The target is a tetratricopeptide repeat protein from Planctomycetaceae.

Target sequence: MAAEDQIYDEALKLKEAGDIEAAVAKWFEGIELNPNHAITHSALAVHLHRLGRKEEAVKHAKRVTEIEPNDAFSFTQLSVICQRCGLIPEAEEAMARAHMISGHRH

Starting minibinder sequence: SSKEMAEKLLKEVEEAKEKNGDEKYYFIIKNLIEAWGSDDEEKKKEIMKKLEEEAKDDPELKKIVKIYQILDDDELFKLFFQSLIEDFKNR

A model of the two together, with the target as the first chain:
Amino acid sequence: MAAEDQIYDEALKLKEAGDIEAAVAKWFEGIELNPNHAITHSALAVHLHRLGRKEEAVKHAKRVTEIEPNDAFSFTQLSVICQRCGLIPEAEEAMARAHMISGHRH
Amino acid sequence: SSKEMAEKLLKEVEEAKEKNGDEKYYFIIKNLIEAWGSDDEEKKKEIMKKLEEEAKDDPELKKIVKIYQILDDDELFKLFFQSLIEDFKNR
């Protein structure tokens, strides 16, 4: 099991125990080890927003779309985070991208 | 409620299954939606244990389970499940 996956699992347990600040700190350790660990960026986007760290949450949600540009859910997540942060044009663009990926072929 | 939304999503999954033979993907989606819609914490834990075992050797399925585990918001859950169902229809 890769070290960043172990760190991710430890952070998840902290989150499940209700210690969101500790979970976020642990996920940041994982990003230091592997800056391209998409699932950790996704977790940070959700939980940094939950902590009120909105600009950081947007940054990490954007990072997921860069690592996995063909994953519709990465853009859906970015859209929701942007919308909640008041970045409406960005939210609309991300959702359009998500729909394009999901419904690419008709 | 998540229970009502889960019931609706499960109907969509069953409809998609009629035309798709990917049993592993079906198993993962169905059980995640059932866990999300359940009020029974013991049942939720049992489901997640089963899914982690089923997904352990499949990176795509592991990712799906891991995303479920980080979500903390019914809107994100609903959108996540809708995305999974759409992917299932295209498999």
């Amino acid at each position: 099991m890769a070290a960043e996956d172990q760190i991710y699992d430890e952070a998840l347990k902290l989150k499940e125990a209700g210690d969101i600040e500790a979970a976020v700190a642990k996920w940041f350790e994982g990003i230091e080890l592997n800056p391209n660990h998409a699932i950790t960026h996704s977790a940070l986007a959700v939980h940094l927003h939950r902590l009120g760290r909105k600009e950081e949450a947007v940054k990490h949600a954007k990072r997921v779309t860069e690592i996995e540009p063909n994953d519709a859910f990465s853009f859906t997540q970015l859209s929701v985070i942007c919308q909640r942060c008041g970045l409406i044009p960005e939210a609309e663009e991300a959702m359009a991208r998500a729909h394009m990926i999901s419904g690419h072929r008709h | 409620s998540s229970k009502e939304m889960a019931e609706k999503l499960l109907k969509e999954v069953e409809e998609a299954k009629e035309k798709n033979g990917d049993e592993k993907y079906y198993f993962i989606i169905k059980n995640l939606i059932e866990a999300w819609g359940s009020d029974d914490e013991e049942k939720k834990k049992e489901i997640m244990k089963k899914l982690e075992e089923e997904a352990k050797d499949d990176p795509e399925l592991k990712k799906i389970v891991k995303i479920y585990q980080i979500l903390d918001d019914d809107e994100l859950f609903k959108l996540f499940f809708q995305s999974l169902i759409e992917d299932f229809k295209n498999r």

All structures and binding effects described here, however plausible, are computed predictions rather than measurements.

Round 1 makes the swaps Lys43Glu/Leu76Tyr/Ser83Thr/Leu84Ala, following which the complex is predicted to be far more stable. Tyr76 keeps leucine's contact with target Val80 and adds packing and a hydrogen bond with target Gln77. Where serine only grazed target Phe73, Thr83 rests against the target's Ala72 and Phe73 and hydrogen-bonds to its Thr76. Ala84 also meets that phenylalanine, while binder position 43 stays out of contact. Tyrosine and threonine both pair a nonpolar surface with a hydroxyl, which plausibly suits this mixed patch, though no single swap can be credited. This design becomes the parent sequence.

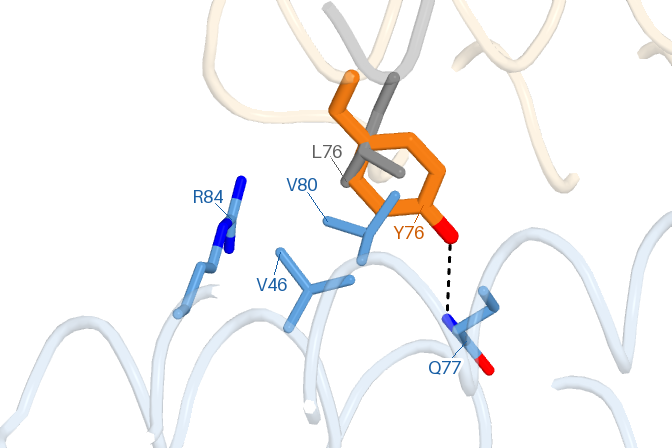
Leu76Tyr beside target Val46, Gln77, Val80 and Arg84, with the old side chain gray, the new one orange and target residues blue. The close-ups each come from a single predicted structure, whose polar contacts are dashed; a bond that most other predictions lack is treated as absent in the text.

In round 2, Tyr76Gln/Asp87Ile is predicted to roughly preserve the affinity of the parent sequence. Gln76 loses the hold on target Gln77. Ile87 trades a hydrogen bond to target Ser102 and a salt bridge to target Arg105 for packing against the target's Phe73 and Ser102. Gains and losses may cancel, and the parent sequence stays.

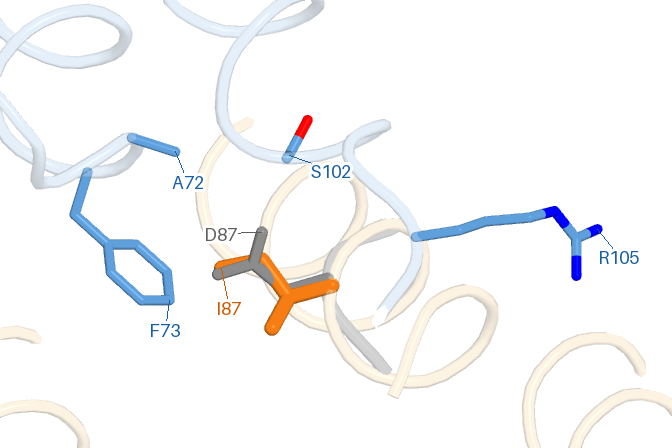
Asp87Ile beside target Ala72, Phe73, Ser102 and Arg105.

For round 3, Ile70Arg/Asp72Ile/Asn90Arg/Arg91Met, the model predicts severely impaired binding. The variant cannot be placed reliably, so its contacts are unknown. Ile70 had nestled against the target's small Ser42 and Ala43, where a long, charged arginine may fit poorly, and isoleucine cannot reproduce the salt bridge from Asp72 to target Arg84.

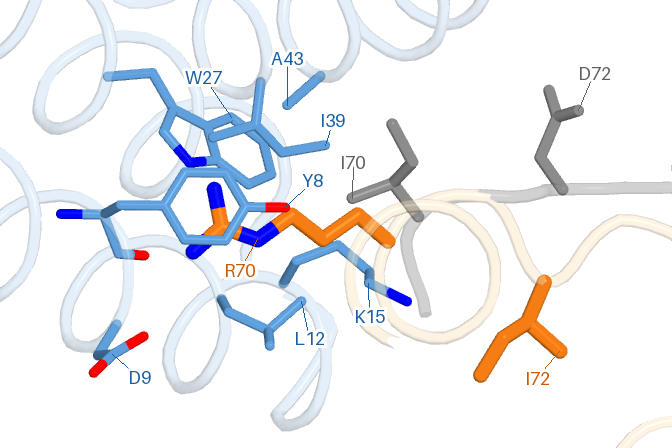
Ile70Arg/Asp72Ile, with the variant laid onto the earlier design's pose, near target Tyr8, Leu12, Lys15, Ile39 and Ala43.

Round 4, Asp72Tyr/Arg91Gly, is a predicted loss for binding. Tyr72 still lies against target Val46 and Arg50 but has no charge to pair with target Arg84. Gly91 removes a positive charge near target Arg105. Any relief from that repulsion seems insufficient, perhaps because the binder's loop needs its acid.

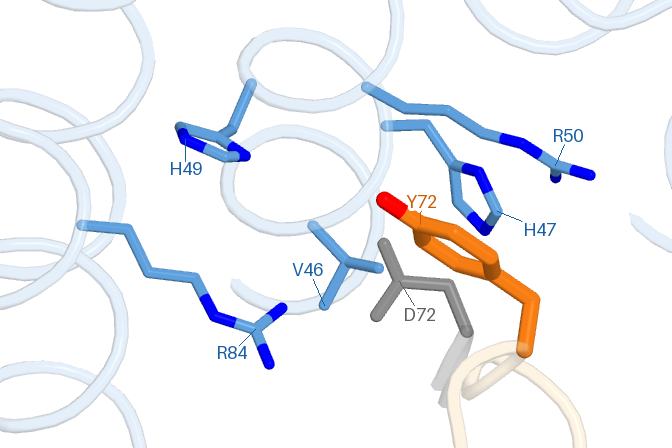
Asp72Tyr among target Val46, His47, His49, Arg50 and Arg84.

In round 5, Lys63Asp/Leu79Met/Thr83Tyr/Asn90Ser greatly weakens modelled binding. Lys63 had formed salt bridges with target Glu68 and Asp71, and aspartate now confronts them with a like charge, a likely penalty. Tyr83 loses the hydrogen bond to target Thr76, and Ser90 the one to the backbone of target Ser102. Met79 settles against target Val80, apparently without making up the difference.

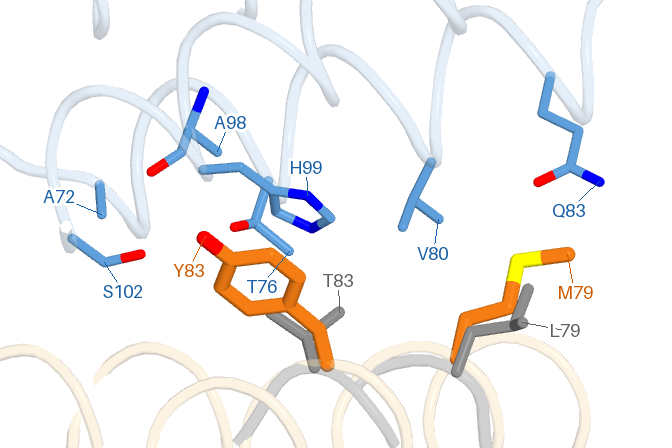
Thr83Tyr/Leu79Met, with the old binder laid onto the new pose, near target Ala72, Thr76, Val80 and His99.

Following Asp72Glu/Asp73Ser in round 6, the computed complex is less stable. Glu72 keeps the salt bridge to target Arg84 but no longer leans on target Val46 and Arg50. Ser73 offers that same Arg84 a hydrogen bond in place of a salt bridge. Both the fit and the charge of this loop may matter.

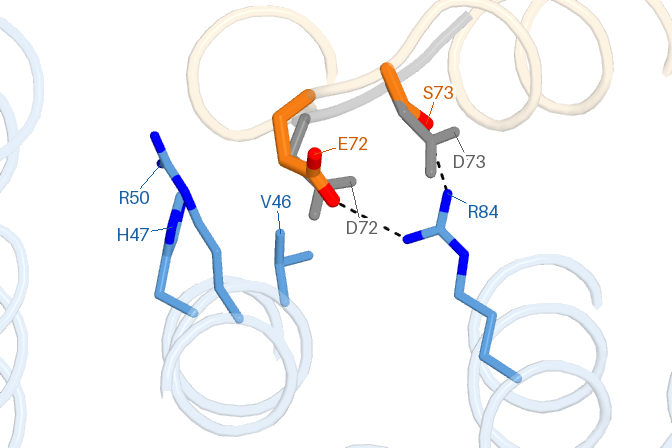
Asp72Glu/Asp73Ser beside target Val46, His47, Arg50 and Arg84.

Round 7, Ile70Val/Asp73Pro/Tyr76Lys/Thr83Ser, is predicted to reduce affinity sharply compared with the parent sequence. No trustworthy bound arrangement emerges, so only the old contacts offer clues. The swaps trim packing side chains at binder positions 70 and 83, remove an acid facing target Arg84, and replace the ring lying on target Gln77 and Val80 with a positively charged chain.

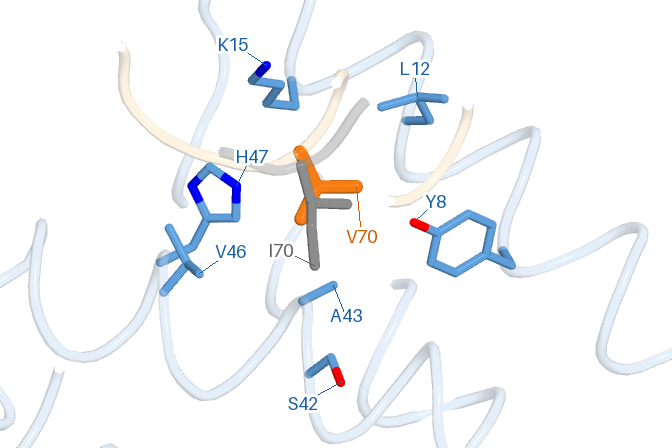
Ile70Val with target Tyr8, Ser42, Ala43, Val46 and His47.

The model's output for round 8, Ile67Lys/Tyr76Leu, is greatly impaired binding. Lys67 leaves target Phe73 to touch the target's Ile39 and pair with its Glu68 and Asp71. Meanwhile binder Lys63 loses its bridge to that aspartate, and binder Ile64 leaves the phenylalanine. Leu76 touches target Val46 and Val80 but cannot hydrogen-bond to target Gln77. The new salt bridges seem a poor exchange for the contacts given up.

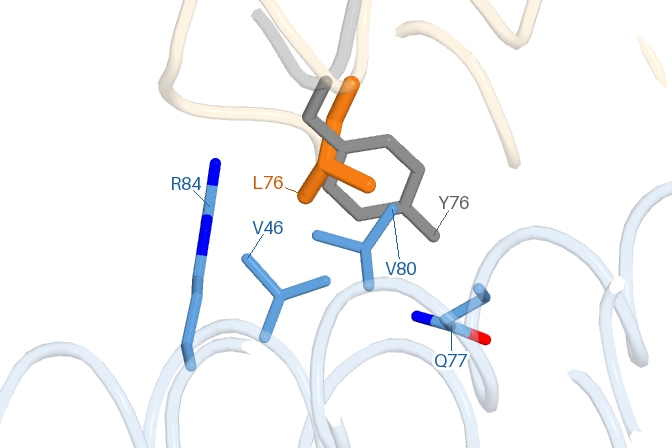
Tyr76Leu beside target Val46, Gln77, Val80 and Arg84.

Round 9, Tyr76Gln/Glu86Leu, is a computed loss for binding. Gln76 only skims the target, and Leu86 stays against target His99 and Ser102 but gives up the hydrogen bond to the histidine. Round 2 carries the same glutamine at no net cost, which suggests that Leu86 hurts, that Ile87 compensates there, or both.

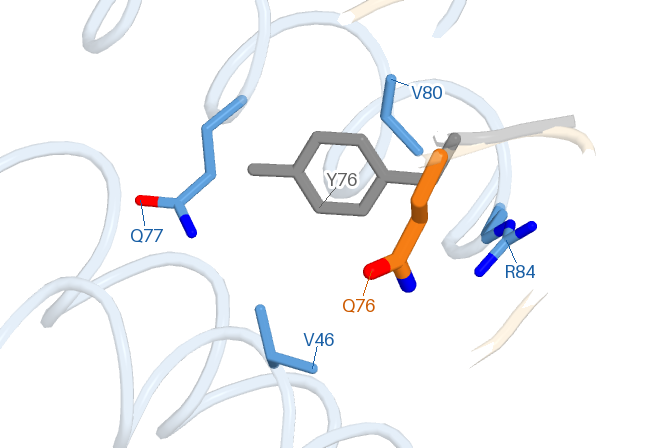
Tyr76Gln beside target Val46, Gln77, Val80 and Arg84.

In round 10, Glu60Lys/Ile64Ala strongly weakens predicted binding. Glu60 had paired with target Arg105 and Ile64 had rested on target Phe73, and neither replacement keeps a lasting contact. Binder Asp87 also loses its hydrogen bond to target Ser102. Since the Glu60 bridge disappears in round 2 without net harm, the lost packing or the added positive charge may matter more.

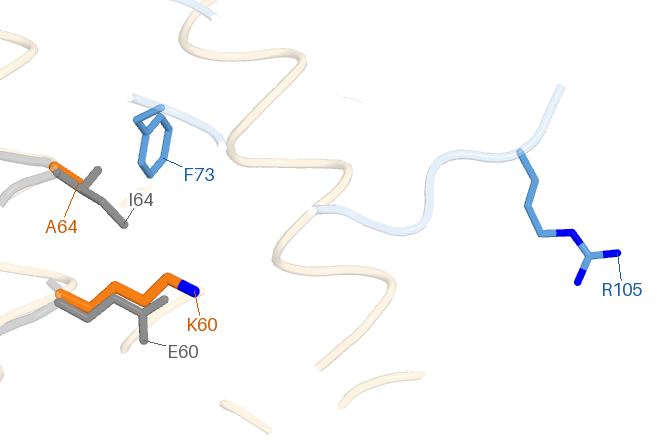
Ile64Ala/Glu60Lys with target Phe73 and Arg105.

Following Tyr76Gln/Phe80His/Glu86Met/Asn90Asp in round 11, the modelled complex is much less stable. Phe80 had lain against target Phe73, whereas the more polar histidine sits by target Thr76 and Gln77. The other swaps remove hydrogen bonds to the target's Gln77, His99 and Ser102 backbone. Every new residue still touches the target, so contact alone appears insufficient without matching chemistry.

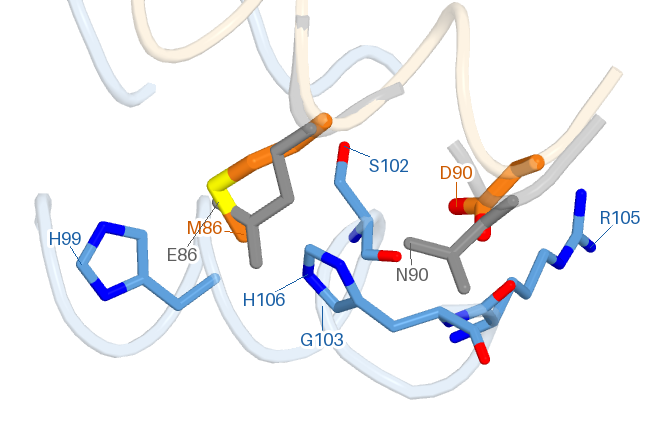
Asn90Asp/Glu86Met near target His99, Ser102, Gly103, Arg105 and His106.

Round 12, Lys63Ile/Asp73Ala/Tyr76Asn/Glu86Asp, is expected to leave affinity far below that of the parent sequence. Ile63 forfeits the salt bridges to target Glu68 and Asp71, and Ala73 the one to target Arg84. The shorter Asn76 and Asp86 hardly reach the target. The damage is plausibly spread across the interface.

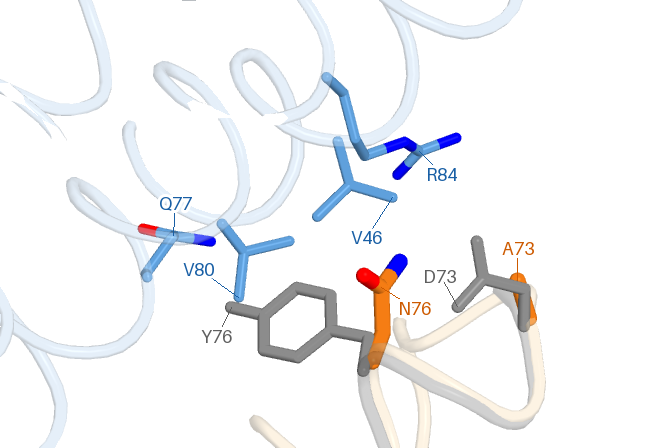
Tyr76Asn/Asp73Ala beside target Val46, Gln77, Val80 and Arg84.

For round 13, Glu34Ile/Tyr76Ile/Gln82Lys/Asp87Ile, the model returns impaired binding. Binder positions 34 and 82 make no lasting contact before or after. Ile76 retains target Val80 but loses target Gln77, while Ile87 again meets target Phe73 and Ser102. The contacts do not clearly explain why this fares worse than round 2.

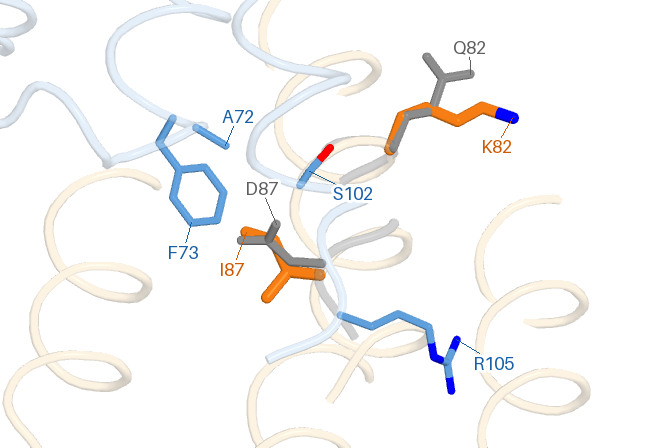
Asp87Ile/Gln82Lys with target Ala72, Phe73, Ser102 and Arg105.

Round 14, Glu86Asp/Asp87Glu, is predicted to be about neutral for binding. The shortened Asp86 loses its hydrogen bond to target His99. The lengthened Glu87 gives up target Arg105, but still hydrogen-bonds to target Ser102 and now reaches target Phe73. These changes may balance, and neither swap is kept.

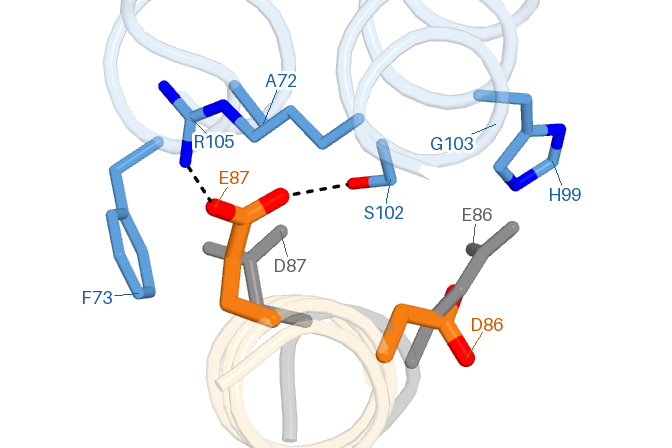
Asp87Glu/Glu86Asp near target Phe73, His99, Ser102 and Arg105.

In round 15, Lys63Gly/Ile64Arg weakens computed binding. Glycine abandons the salt bridges to target Glu68 and Asp71. Arg64 recovers the one to the aspartate while staying on target Phe73, although binder Ile67 slips off that ring. The relocated charge seems only a partial substitute, and glycine may also loosen the helix.

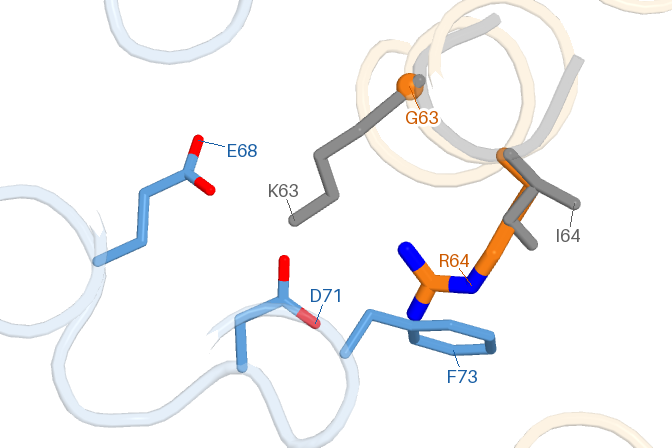
Ile64Arg/Lys63Gly beside target Glu68, Asp71 and Phe73.

Following Ile67Leu/Asp87Ile in round 16, the predicted complex is more stable. Leu67 keeps isoleucine's contact with target Phe73 and also reaches target Ile39. Ile87 lies against target Phe73 and Ser102, while the salt bridges from binder positions 60 and 87 to target Arg105 disappear. Fuller nonpolar packing around the phenylalanine probably outweighs them, though neither swap is tested alone. Both are carried into the new parent sequence.

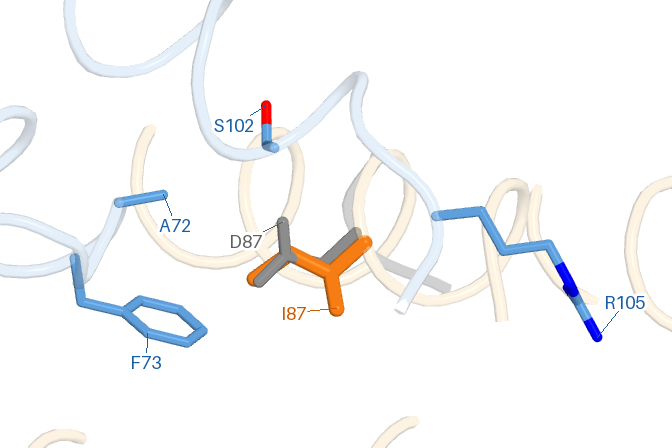
Asp87Ile with target Ala72, Phe73, Ser102 and Arg105.

Round 17, Tyr76Asn/Asn90Tyr, is predicted to reduce affinity relative to this new parent sequence. Asn76 loses target Gln77 and merely brushes target Val80 and Arg84. Tyr90 still touches target Gly103 but loses the hydrogen bond to the backbone of target Ser102 and the contact with target Arg105. The first site appears to need reach, and the second a compact polar group.

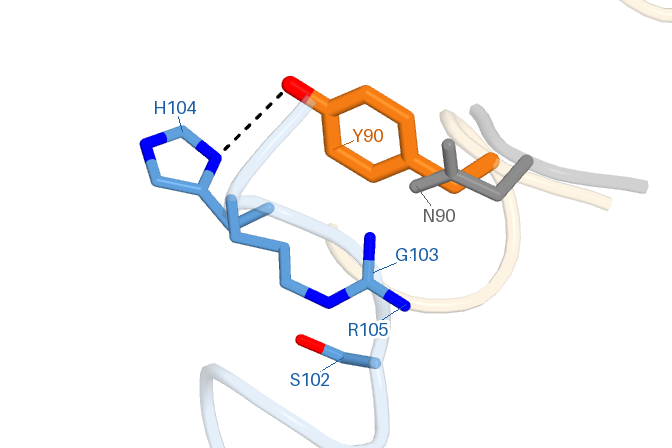
Asn90Tyr beside target Ser102, Gly103, His104 and Arg105.

The model's output for round 18, Lys66Asn/Gln69Trp/Glu86Leu/Asn90Gln, is severely impaired binding. Asn66 keeps the contact with target Ile39, and Trp69 keeps target Leu12 and Lys15 while adding target Glu16. The clearer losses are hydrogen bonds, from position 86 to target His99 and Ser102 and from position 90 to that serine's backbone. These may contribute, but the other swaps cannot be cleared.

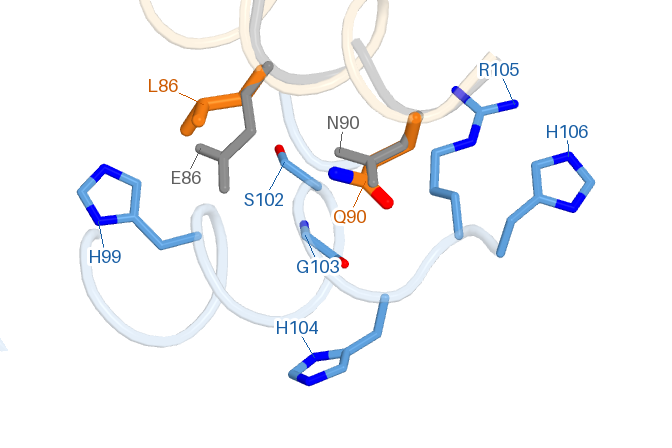
Asn90Gln/Glu86Leu near target His99, Ser102, Gly103 and Arg105.

The best design overall comes from round 16. It carries Lys43Glu/Ile67Leu/Leu76Tyr/Ser83Thr/Leu84Ala/Asp87Ile, has a confidently modelled interface, and is predicted to bind far better than the starting design.

Final sequence: SSKEMAEKLLKEVEEAKEKNGDEKYYFIIKNLIEAWGSDDEEEKKEIMKKLEEEAKDDPELKKIVKLYQILDDDEYFKLFFQTAIEIFKNR

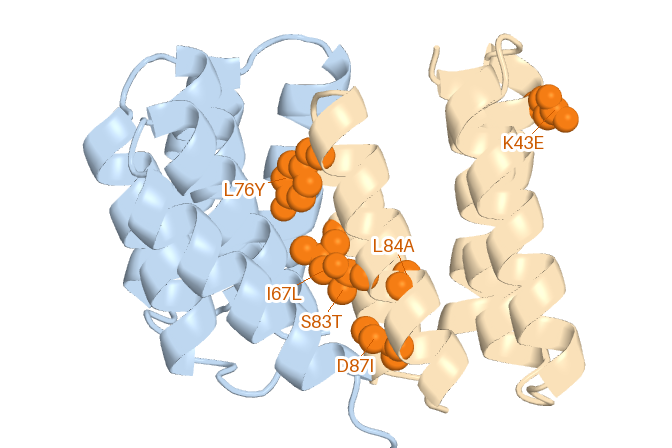
The whole final complex, with the target pale blue, the binder pale orange and side chains that differ from the start as orange spheres.

The predictions favor a binder that surrounds target Phe73 with nonpolar surface from two helices, here through Ile64, Leu67, Phe80, Thr83, Ala84 and Ile87, while Ile70 covers the target's Ser42 and Ala43. Beside this core they favor side chains that both pack and hydrogen-bond: Tyr76 with target Gln77, Thr83 with target Thr76, Glu86 with target His99 and Ser102, and Asn90 with that serine's backbone. They also favor complementary charges, with Lys63 facing target Glu68 and Asp71, and the loop's Asp72 and Asp73 facing target Arg84.

Because the swaps come in groups, the warnings about single binder positions are inferences. The predictions disfavor removing or reversing the charge at 63, altering the loop's aspartates, putting small, polar or charged residues at 64, 67, 70 or 80, and replacing Asn90. Giving up Tyr76 or Glu86 breaks even only in designs where position 87 gains contact with target Phe73. Salt bridges to target Arg105, by contrast, appear dispensable when packing around that phenylalanine improves.